# Side-chain substitutions in a nanobody against a DUF5655 protein

A binder that covers nonpolar surface next to charged loops must displace water from the first without leaving the second short of polar partners. A site on the DUF5655 domain-containing protein from Bacillota poses this problem for a nanobody. Every structure and binding outcome described here is predicted, and none is measured.

Target sequence: MDADVLRFFDKMPKALPLYEAFVNKLCSEFDDVTIKVQKTQISFSNTHDFAFVWLPIRKVKGRPDIYIVVSFGLDYQVKDSRIEEVTEPYPKRWTHHVIIQSDSEIDQQLMEWIKQAYSFSLTK

Starting nanobody: EVQLVESGGGLVQPGGSLRLSCAASGFTLSRFTQIGWVRRAPGKGEELVAYFVEIQSLTWYADSVKGRFTISADISKNTAYLQMNSLRVEDTAVYYCARLRIFDDDDYEVDWWGQGTLVTVSS

Here is the predicted structure of the unmutated complex.
């Protein structure tokens, strides 16, 4: 286990298995991914960042006690009830944020969005 | 088009206070946005002053301003703020609102610079 990852999850260690499940699936589907543990997020990049993991600290009514946020960037807006929030950090680029509270939510739908983000990142 | 427009700078005496505002347009401040303030003074390099990340309830301050400055944001108004109290002559600088990528406390990149607002602290 990377010491930087352990430190990132210090404030919510019970969320670490969700992160590990996500990373295991992501790495099984993509060979060329750089993972950087940063102060506020963990980033996943090929030639550019295509996905992120955030650890929320503040409890929000209606959300689980233990979860991670998986984020990914596309050149279009996904319309789906799983999308917790969509932001446009750059013109015509949309970052989507998805709450993951169980291993079963790291599913084919999520990984299809990640594949699209991976491909979008390569063509920038 | 992405813009960060600062306001609230000016001339103030040592010990005084100013409140800087940063209105964002062309993007929406979100709970995931890393927004902060960077300052530049004549003859000195740039200094990351403070930053805020709402989803993590994370505020960070440079040692030079800790206890005197307070960063905040109002997502509903798409605006960030820097309250500067107990100002000193060495706080004189152009203050830039910035959207950031934070790698570590002193290791960052600026995604987008604001226009800058001058703060002069002088008797």
């Amino acid at each position: 286990m990377d010491a930087d990852v352990l430190r990132f999850f210090d404030k919510m260690p019970k969320a670490l298995p969700l992160y590990e499940a996500f990373v295991n699936k992501l790495c099984s589907e993509f060979d060329d991914v750089t993972i950087k543990v940063q102060k506020t997020q963990i980033s996943f990049s090929n030639t550019h960042d295509f996905a992120f993991v955030w650890l929320p600290i503040r409890k929000v009514k209606g959300r689980p006690d233990i979860y991670i946020v998986v984020s990914f960037g596309l050149d279009y807006q996904v319309k789906d009830s799983r999308i917790e929030e969509v932001t446009e950090p750059y013109p015509k680029r949309w970052t989507h944020h998805v709450i993951i509270q169980s291993d079963s939510e790291i599913d084919q739908q999520l990984m299809e969005w990640i594949k699209q983000a991976y491909s979008f990142s390569l063509t920038k | 088009e992405v813009q960060l427009v600062e306001s609230g700078g000016g001339l103030v005496q040592p010990g005084g206070s100013l409140r800087l505002s940063c209105a964002a347009s062309g993007f929406t401040l979100s709970r995931f946005t890393q927004i902060g303030w960077v300052r530049r003074a004549p003859g000195k390099g740039e200094e990351l002053v403070a930053y805020f990340v709402e989803i993590q309830s994370l505020t960070w301050y440079a040692d030079s301003v800790k206890g005197r400055f307070t960063i905040s944001a109002d997502i509903s108004k798409n605006t960030a703020y820097l309250q500067m109290n107990s100002l000193r002559v060495e706080d004189t600088a152009v203050y830039y609102c910035a959207r950031l990528r934070i790698f570590d406390d002193d290791d960052y990149e600026v995604d987008w610079w604001g226009q800058g607002t001058l703060v002069t602290v002088s008797s």

Numbering is sequential along each chain, without an antibody scheme. Each round is compared with the current lead, initially the starting nanobody, and substitutions carry forward only where stated.

## Round 1: R99M

In CDR3, binder Arg99 rests against target Pro89 and hydrogen-bonds to its backbone. Predicted binding deteriorates after R99M. The variant cannot be placed with confidence, but methionine's inability to donate that hydrogen bond is a plausible cause.

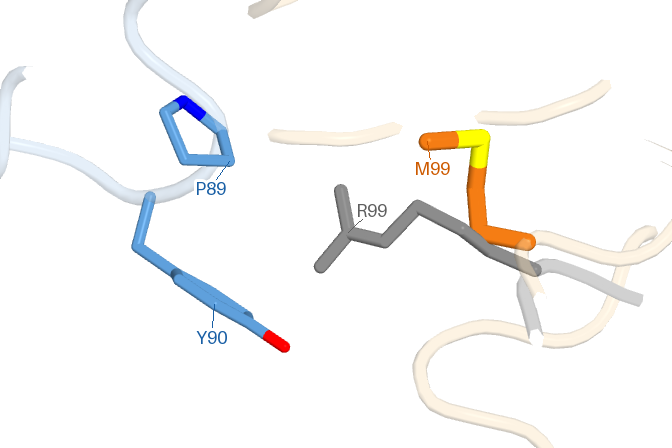
R99M beside target Pro89 and Tyr90, with the old side chain gray, the new one orange and target residues blue. These views use one predicted model apiece and draw its polar contacts as dashes; the description keeps to bonds found in a majority of the models.

## Round 2: F32Y

Binder Phe32, in CDR1, lies on a strand surface formed by target Trp54, Val69, Glu85 and His97. F32Y is predicted to favor binding and enters the current lead. Tyrosine keeps these contacts except Glu85, while binder Ile102 gains contact with target Thr40. Its hydroxyl may suit the partly polar surroundings, although no new hydrogen bond appears.

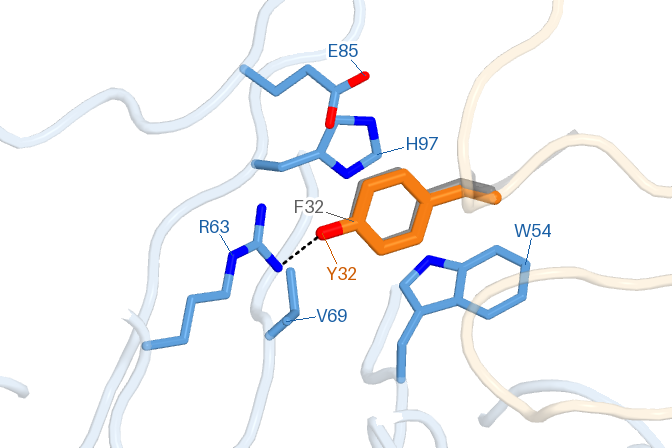
F32Y among target Trp54, Val69, Glu85 and His97.

## Round 3: Y32H

Binder Tyr32 covers target Trp54, Val69 and His97. For the Y32H variant, computed binding strength shrinks sharply. No reliable pose emerges; the smaller, more polar imidazole may cover this patch poorly.

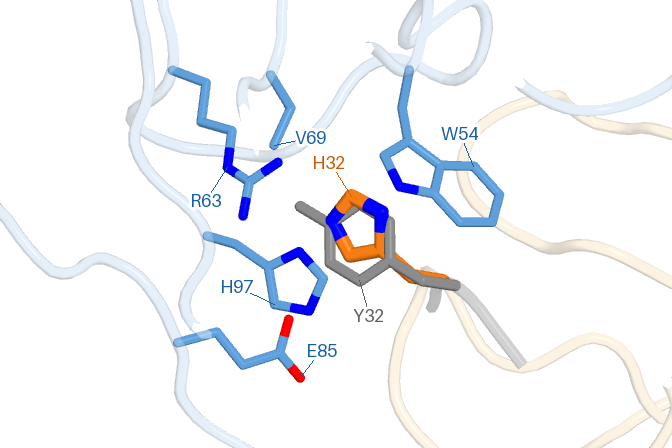
Y32H with target Trp54, Val69 and His97.

## Round 4: R99W

Tryptophan replaces binder Arg99, the partner of target Pro89. Modelled binding deteriorates greatly, and the complex has no dependable geometry. As with methionine, nonpolar bulk seems a poor replacement for a long, flexible, charged hydrogen-bond donor.

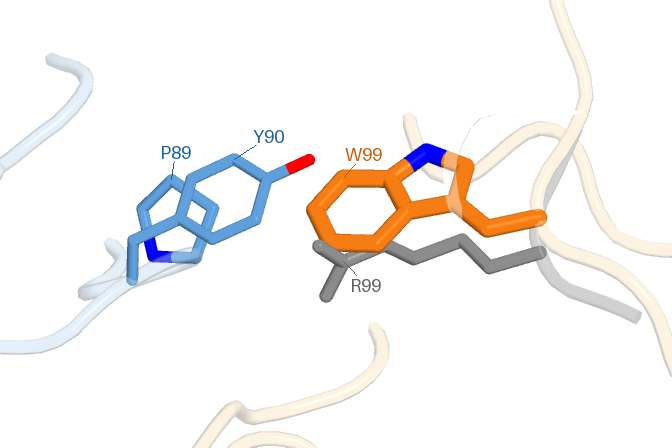
R99W next to target Pro89 and Tyr90.

## Round 5: Q56F and F103D

Binder Gln56, in CDR2, touches target Thr40 and hydrogen-bonds to its backbone. Binder Phe103, in CDR3, contacts target Gln38 and pairs backbones with Lys39. Together, Q56F and F103D are predicted to be strongly unfavorable.

Phe56 meets target Thr40, Trp54 and Leu55 without the hydrogen bond, while Asp103 keeps the backbone pairing and forms a salt bridge with target Lys36. Binder Glu54 loses its salt bridge to target Arg58. The new ring may displace CDR2, but neither substitution is tested alone.

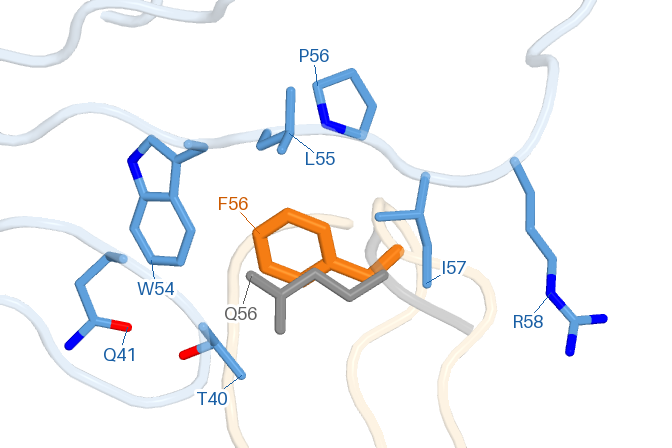
Q56F among target Thr40, Trp54 and Leu55.

## Round 6: Y32R

Arginine replaces binder Tyr32 over target Trp54, Val69 and His97. Expected binding strength falls steeply. The binder's position is uncertain, but burying a charge against largely nonpolar surface is probably costly.

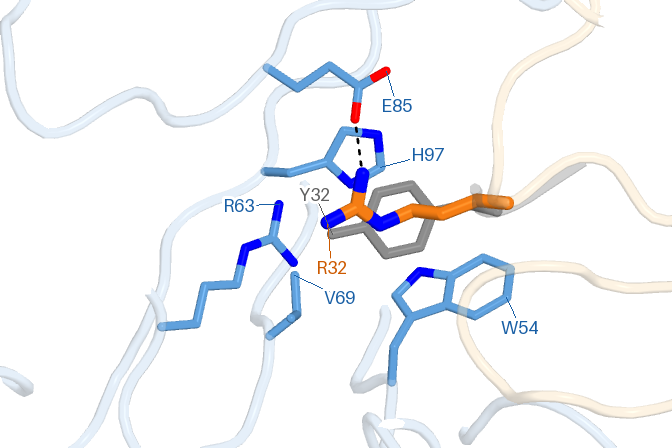
Y32R facing target Trp54, Arg63, Val69 and His97.

## Round 7: R31Y and Y32T

Binder Arg31 forms a salt bridge with target Glu85 but sits near the like-charged Arg63, while binder Tyr32 occupies the strand patch. Predicted binding deteriorates after R31Y with Y32T.

Tyr31 touches target His97, Thr32 touches Trp54 and His97, and contact with target Val69 passes to binder Ile55. The ring at position 31 may partly compensate for the one removed, though the two effects cannot be separated.

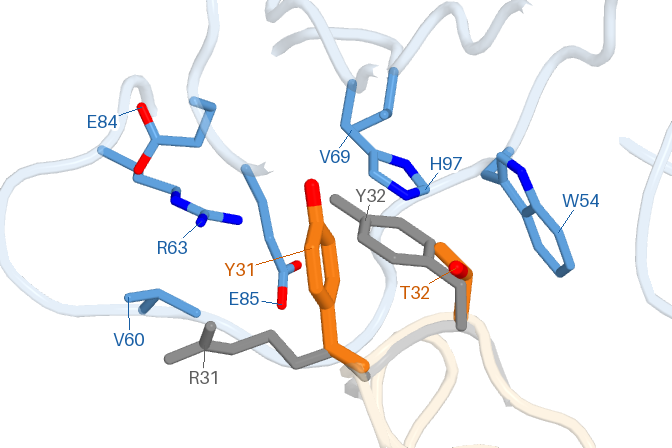
R31Y and Y32T with target Trp54, Arg63, Val69, Glu85 and His97.

## Round 8: Q56E

Binder Gln56 hydrogen-bonds to the backbone of target Thr40. Q56E is computed to be highly unfavorable for binding, and no trustworthy pose results. Glutamate has nearly the same shape, so the likely causes are its charge and the loss of the amide donor.

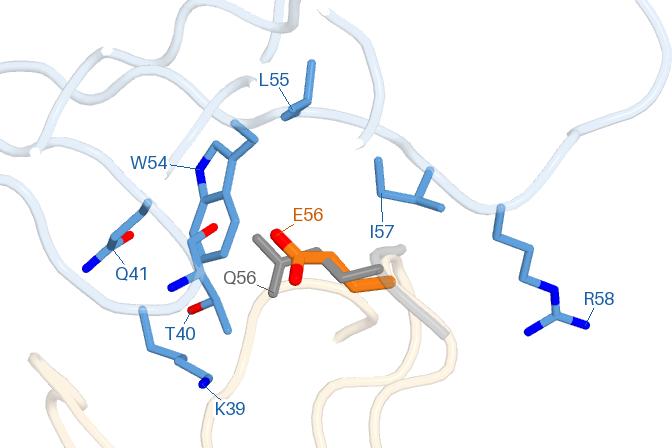
Q56E near target Thr40, Leu55 and Ile57.

## Round 9: R31Q

Binder Arg31, in CDR1, lies close to both target Glu85 and Arg63. For the R31Q variant, predicted binding strength grows, and it becomes the current lead. Gln31 hydrogen-bonds to Glu85, so the neutral amide apparently keeps a polar partner while relieving repulsion from Arg63.

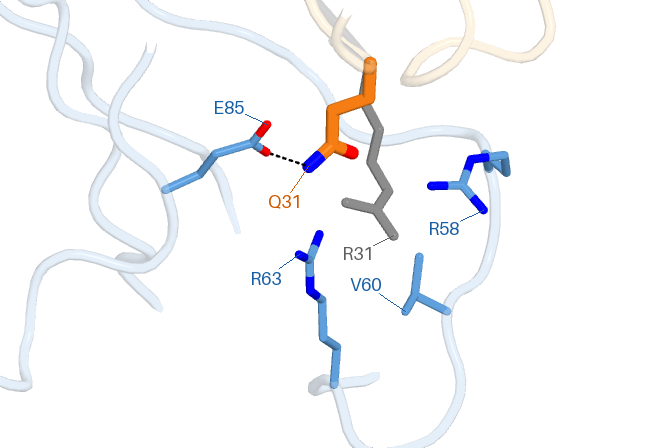
R31Q with target Arg58, Arg63 and Glu85.

## Round 10: Q56Y

Tyrosine replaces binder Gln56 against target Thr40. Modelled binding deteriorates markedly. Tyr56 hydrogen-bonds to the backbones of target Thr40 and Leu55 and also contacts Trp54 and Pro56. However, binder Glu54 loses its salt bridge, and binder Ile55 its backbone bond to target Ile57. A large ring seems to gain its contacts at its neighbors' expense.

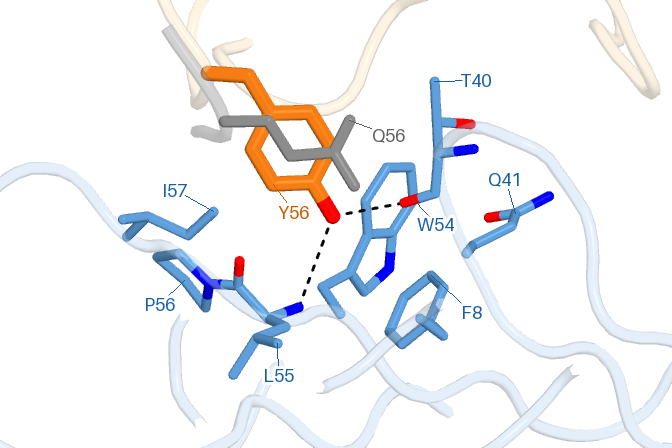
Q56Y among target Thr40, Trp54, Leu55 and Pro56.

## Round 11: E54P

Binder Glu54, in CDR2, lies against target Arg58 in a salt bridge. E54P is predicted to be unfavorable for binding. Proline only grazes Arg58, so the lost charge pair is the likely reason, perhaps compounded by a constrained backbone.

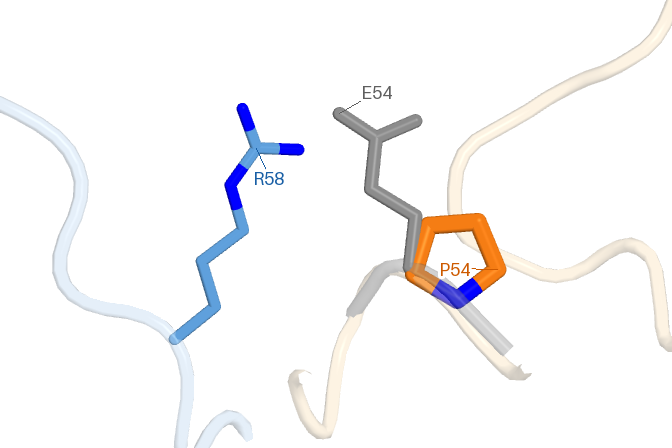
E54P beside target Arg58.

## Round 12: V53L and I102W

Binder Val53, in CDR2, scarcely reaches target Thr40 and Trp54, while binder Ile102, in CDR3, contacts Lys39 and Thr40. With V53L and I102W, computed binding strength grows, and both join the current lead.

Leu53 now sits against target Thr40 and Trp54, and Trp102 against Gln38. Binder Gln34 and Tyr51 gain hydrogen bonds to target Gln41 and Thr40, respectively. Better filling of the interface may explain the gain, which belongs to the pair.

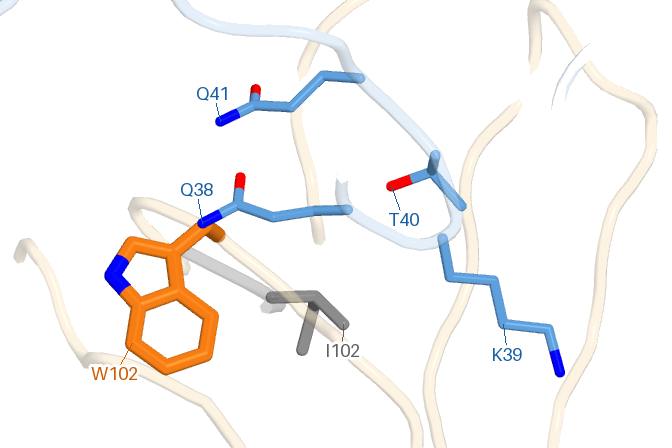
I102W alongside target Gln38, Lys39 and Thr40.

## Round 13: Y32N

In the current lead, binder Tyr32 touches target Trp54, Val69, Glu85 and His97. Predicted binding deteriorates severely after Y32N. Asparagine retains Trp54 and His97, hydrogen-bonding to the latter, but leaves Val69 and Glu85, and binder Gln31 loses its bond to Glu85. The new polar contact apparently cannot replace the ring's coverage.

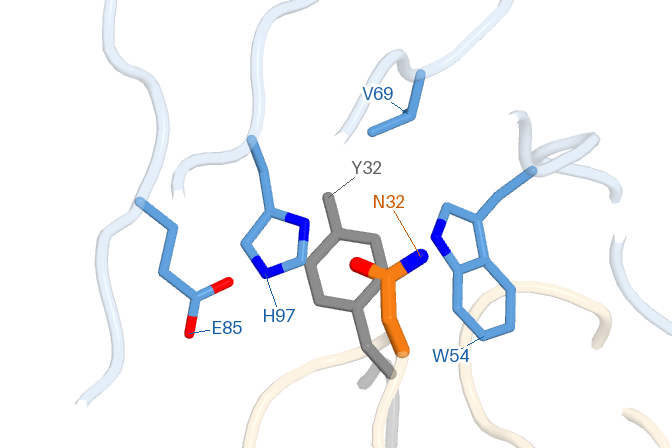
Y32N with target Trp54, Val69, Glu85 and His97.

## Round 14: I55V and L58F

In CDR2, binder Ile55 contacts target Trp54 and Pro56 and pairs backbones with Ile57 and Arg58; binder Leu58 merely brushes target Thr40. Together, I55V and L58F are predicted to be roughly neutral, so the current lead stands.

Val55 loses Trp54 but keeps the other contacts, while Phe58 settles on target Lys39 and Thr40, and binder Asp104 engages Gln38 and Lys39. Gains and losses may cancel, or each may matter little.

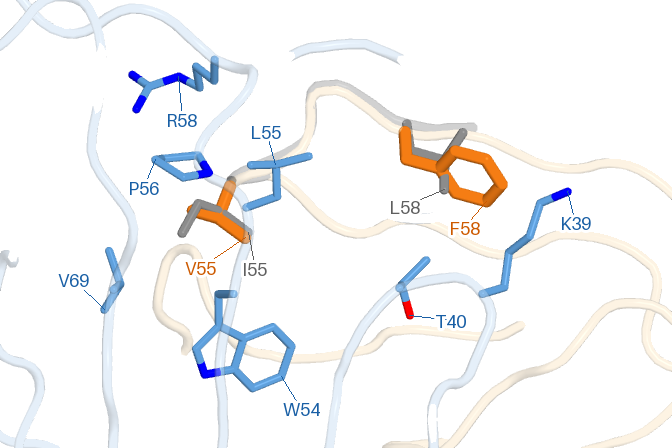
I55V and L58F near target Lys39, Thr40, Trp54 and Pro56.

## Round 15: Q56N

Binder Gln56 touches target Thr40 and Ile57 and bonds to the Thr40 backbone. For the Q56N variant, expected binding strength persists, and the current lead is unchanged. Asn56 makes only marginal contact, but binder Ser57 hydrogen-bonds to the backbone of target Arg58, and binder Leu58 meets target Lys39. The Thr40 bond thus seems dispensable when a small neutral amide lets its neighbors compensate.

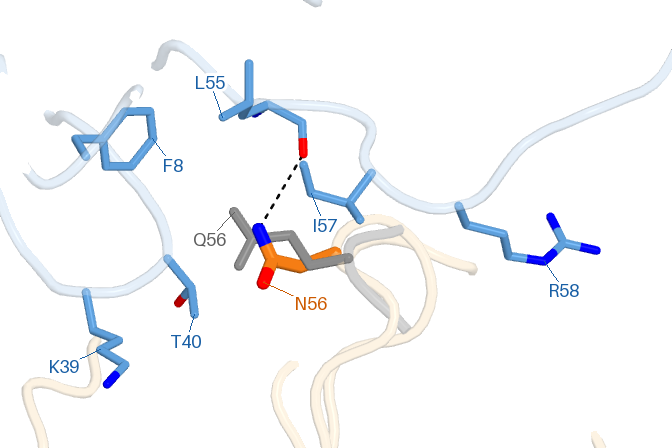
Q56N amid target Thr40, Leu55, Ile57 and Arg58.

## Round 16: I55T and R101L

Binder Ile55 rests on target Trp54 and Pro56, while binder Arg101, in CDR3, hydrogen-bonds to target Tyr90 and, through its backbone, to Gln41. Modelled binding deteriorates after I55T with R101L. Both positions keep their backbone bonds but lose their side-chain contacts, and either loss could be responsible.

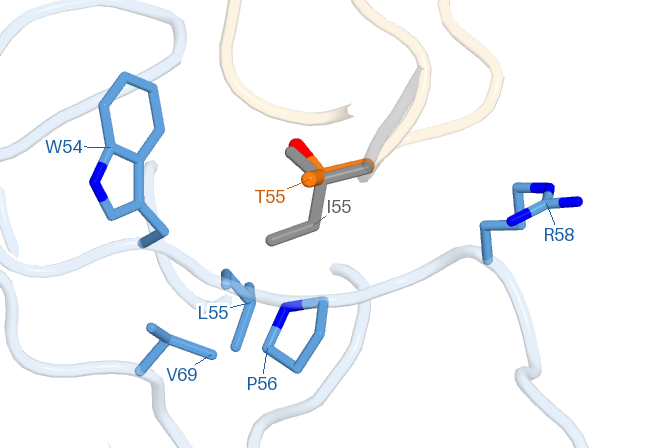
I55T beside target Trp54, Pro56 and Arg58.

## The resulting design

The highest-ranked nanobody carries R31Q, F32Y, V53L and I102W. It is predicted to bind far better than the starting design, with a confidently modelled interface.

Final sequence: EVQLVESGGGLVQPGGSLRLSCAASGFTLSQYTQIGWVRRAPGKGEELVAYFLEIQSLTWYADSVKGRFTISADISKNTAYLQMNSLRVEDTAVYYCARLRWFDDDDYEVDWWGQGTLVTVSS

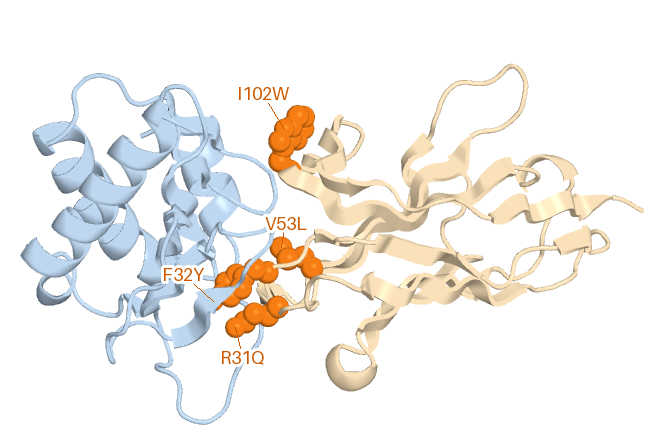
The final complex, with the target pale blue, the binder pale orange and side chains that differ from the start as orange spheres.

## What this target wants from a binder

In CDR1, the predictions favor a six-membered aromatic ring at position 32, preferably tyrosine, over target Trp54, Val69 and His97. Beside it, neutral Gln31 suits the mixed charges of target Glu85 and Arg63.

In CDR2, they favor acidic Glu54 against target Arg58, a branched nonpolar residue at 55 with its backbone pairing intact, and a neutral amide at 56. Binder Leu53 and Trp102 are supported as a pair. In CDR3, Arg99 is preferred at target Pro89. Binder Arg101 and Phe103 are tested only in combinations, and the contacts of binder Asp105 and Asp111 with target Lys39 and Tyr90 are untested.

The predictions argue against small or charged residues at binder position 32, aromatic or acidic ones at 56, proline at 54 and hydrophobic replacements at 99. They also disfavor added contacts that come at the cost of neighboring salt bridges and backbone bonds.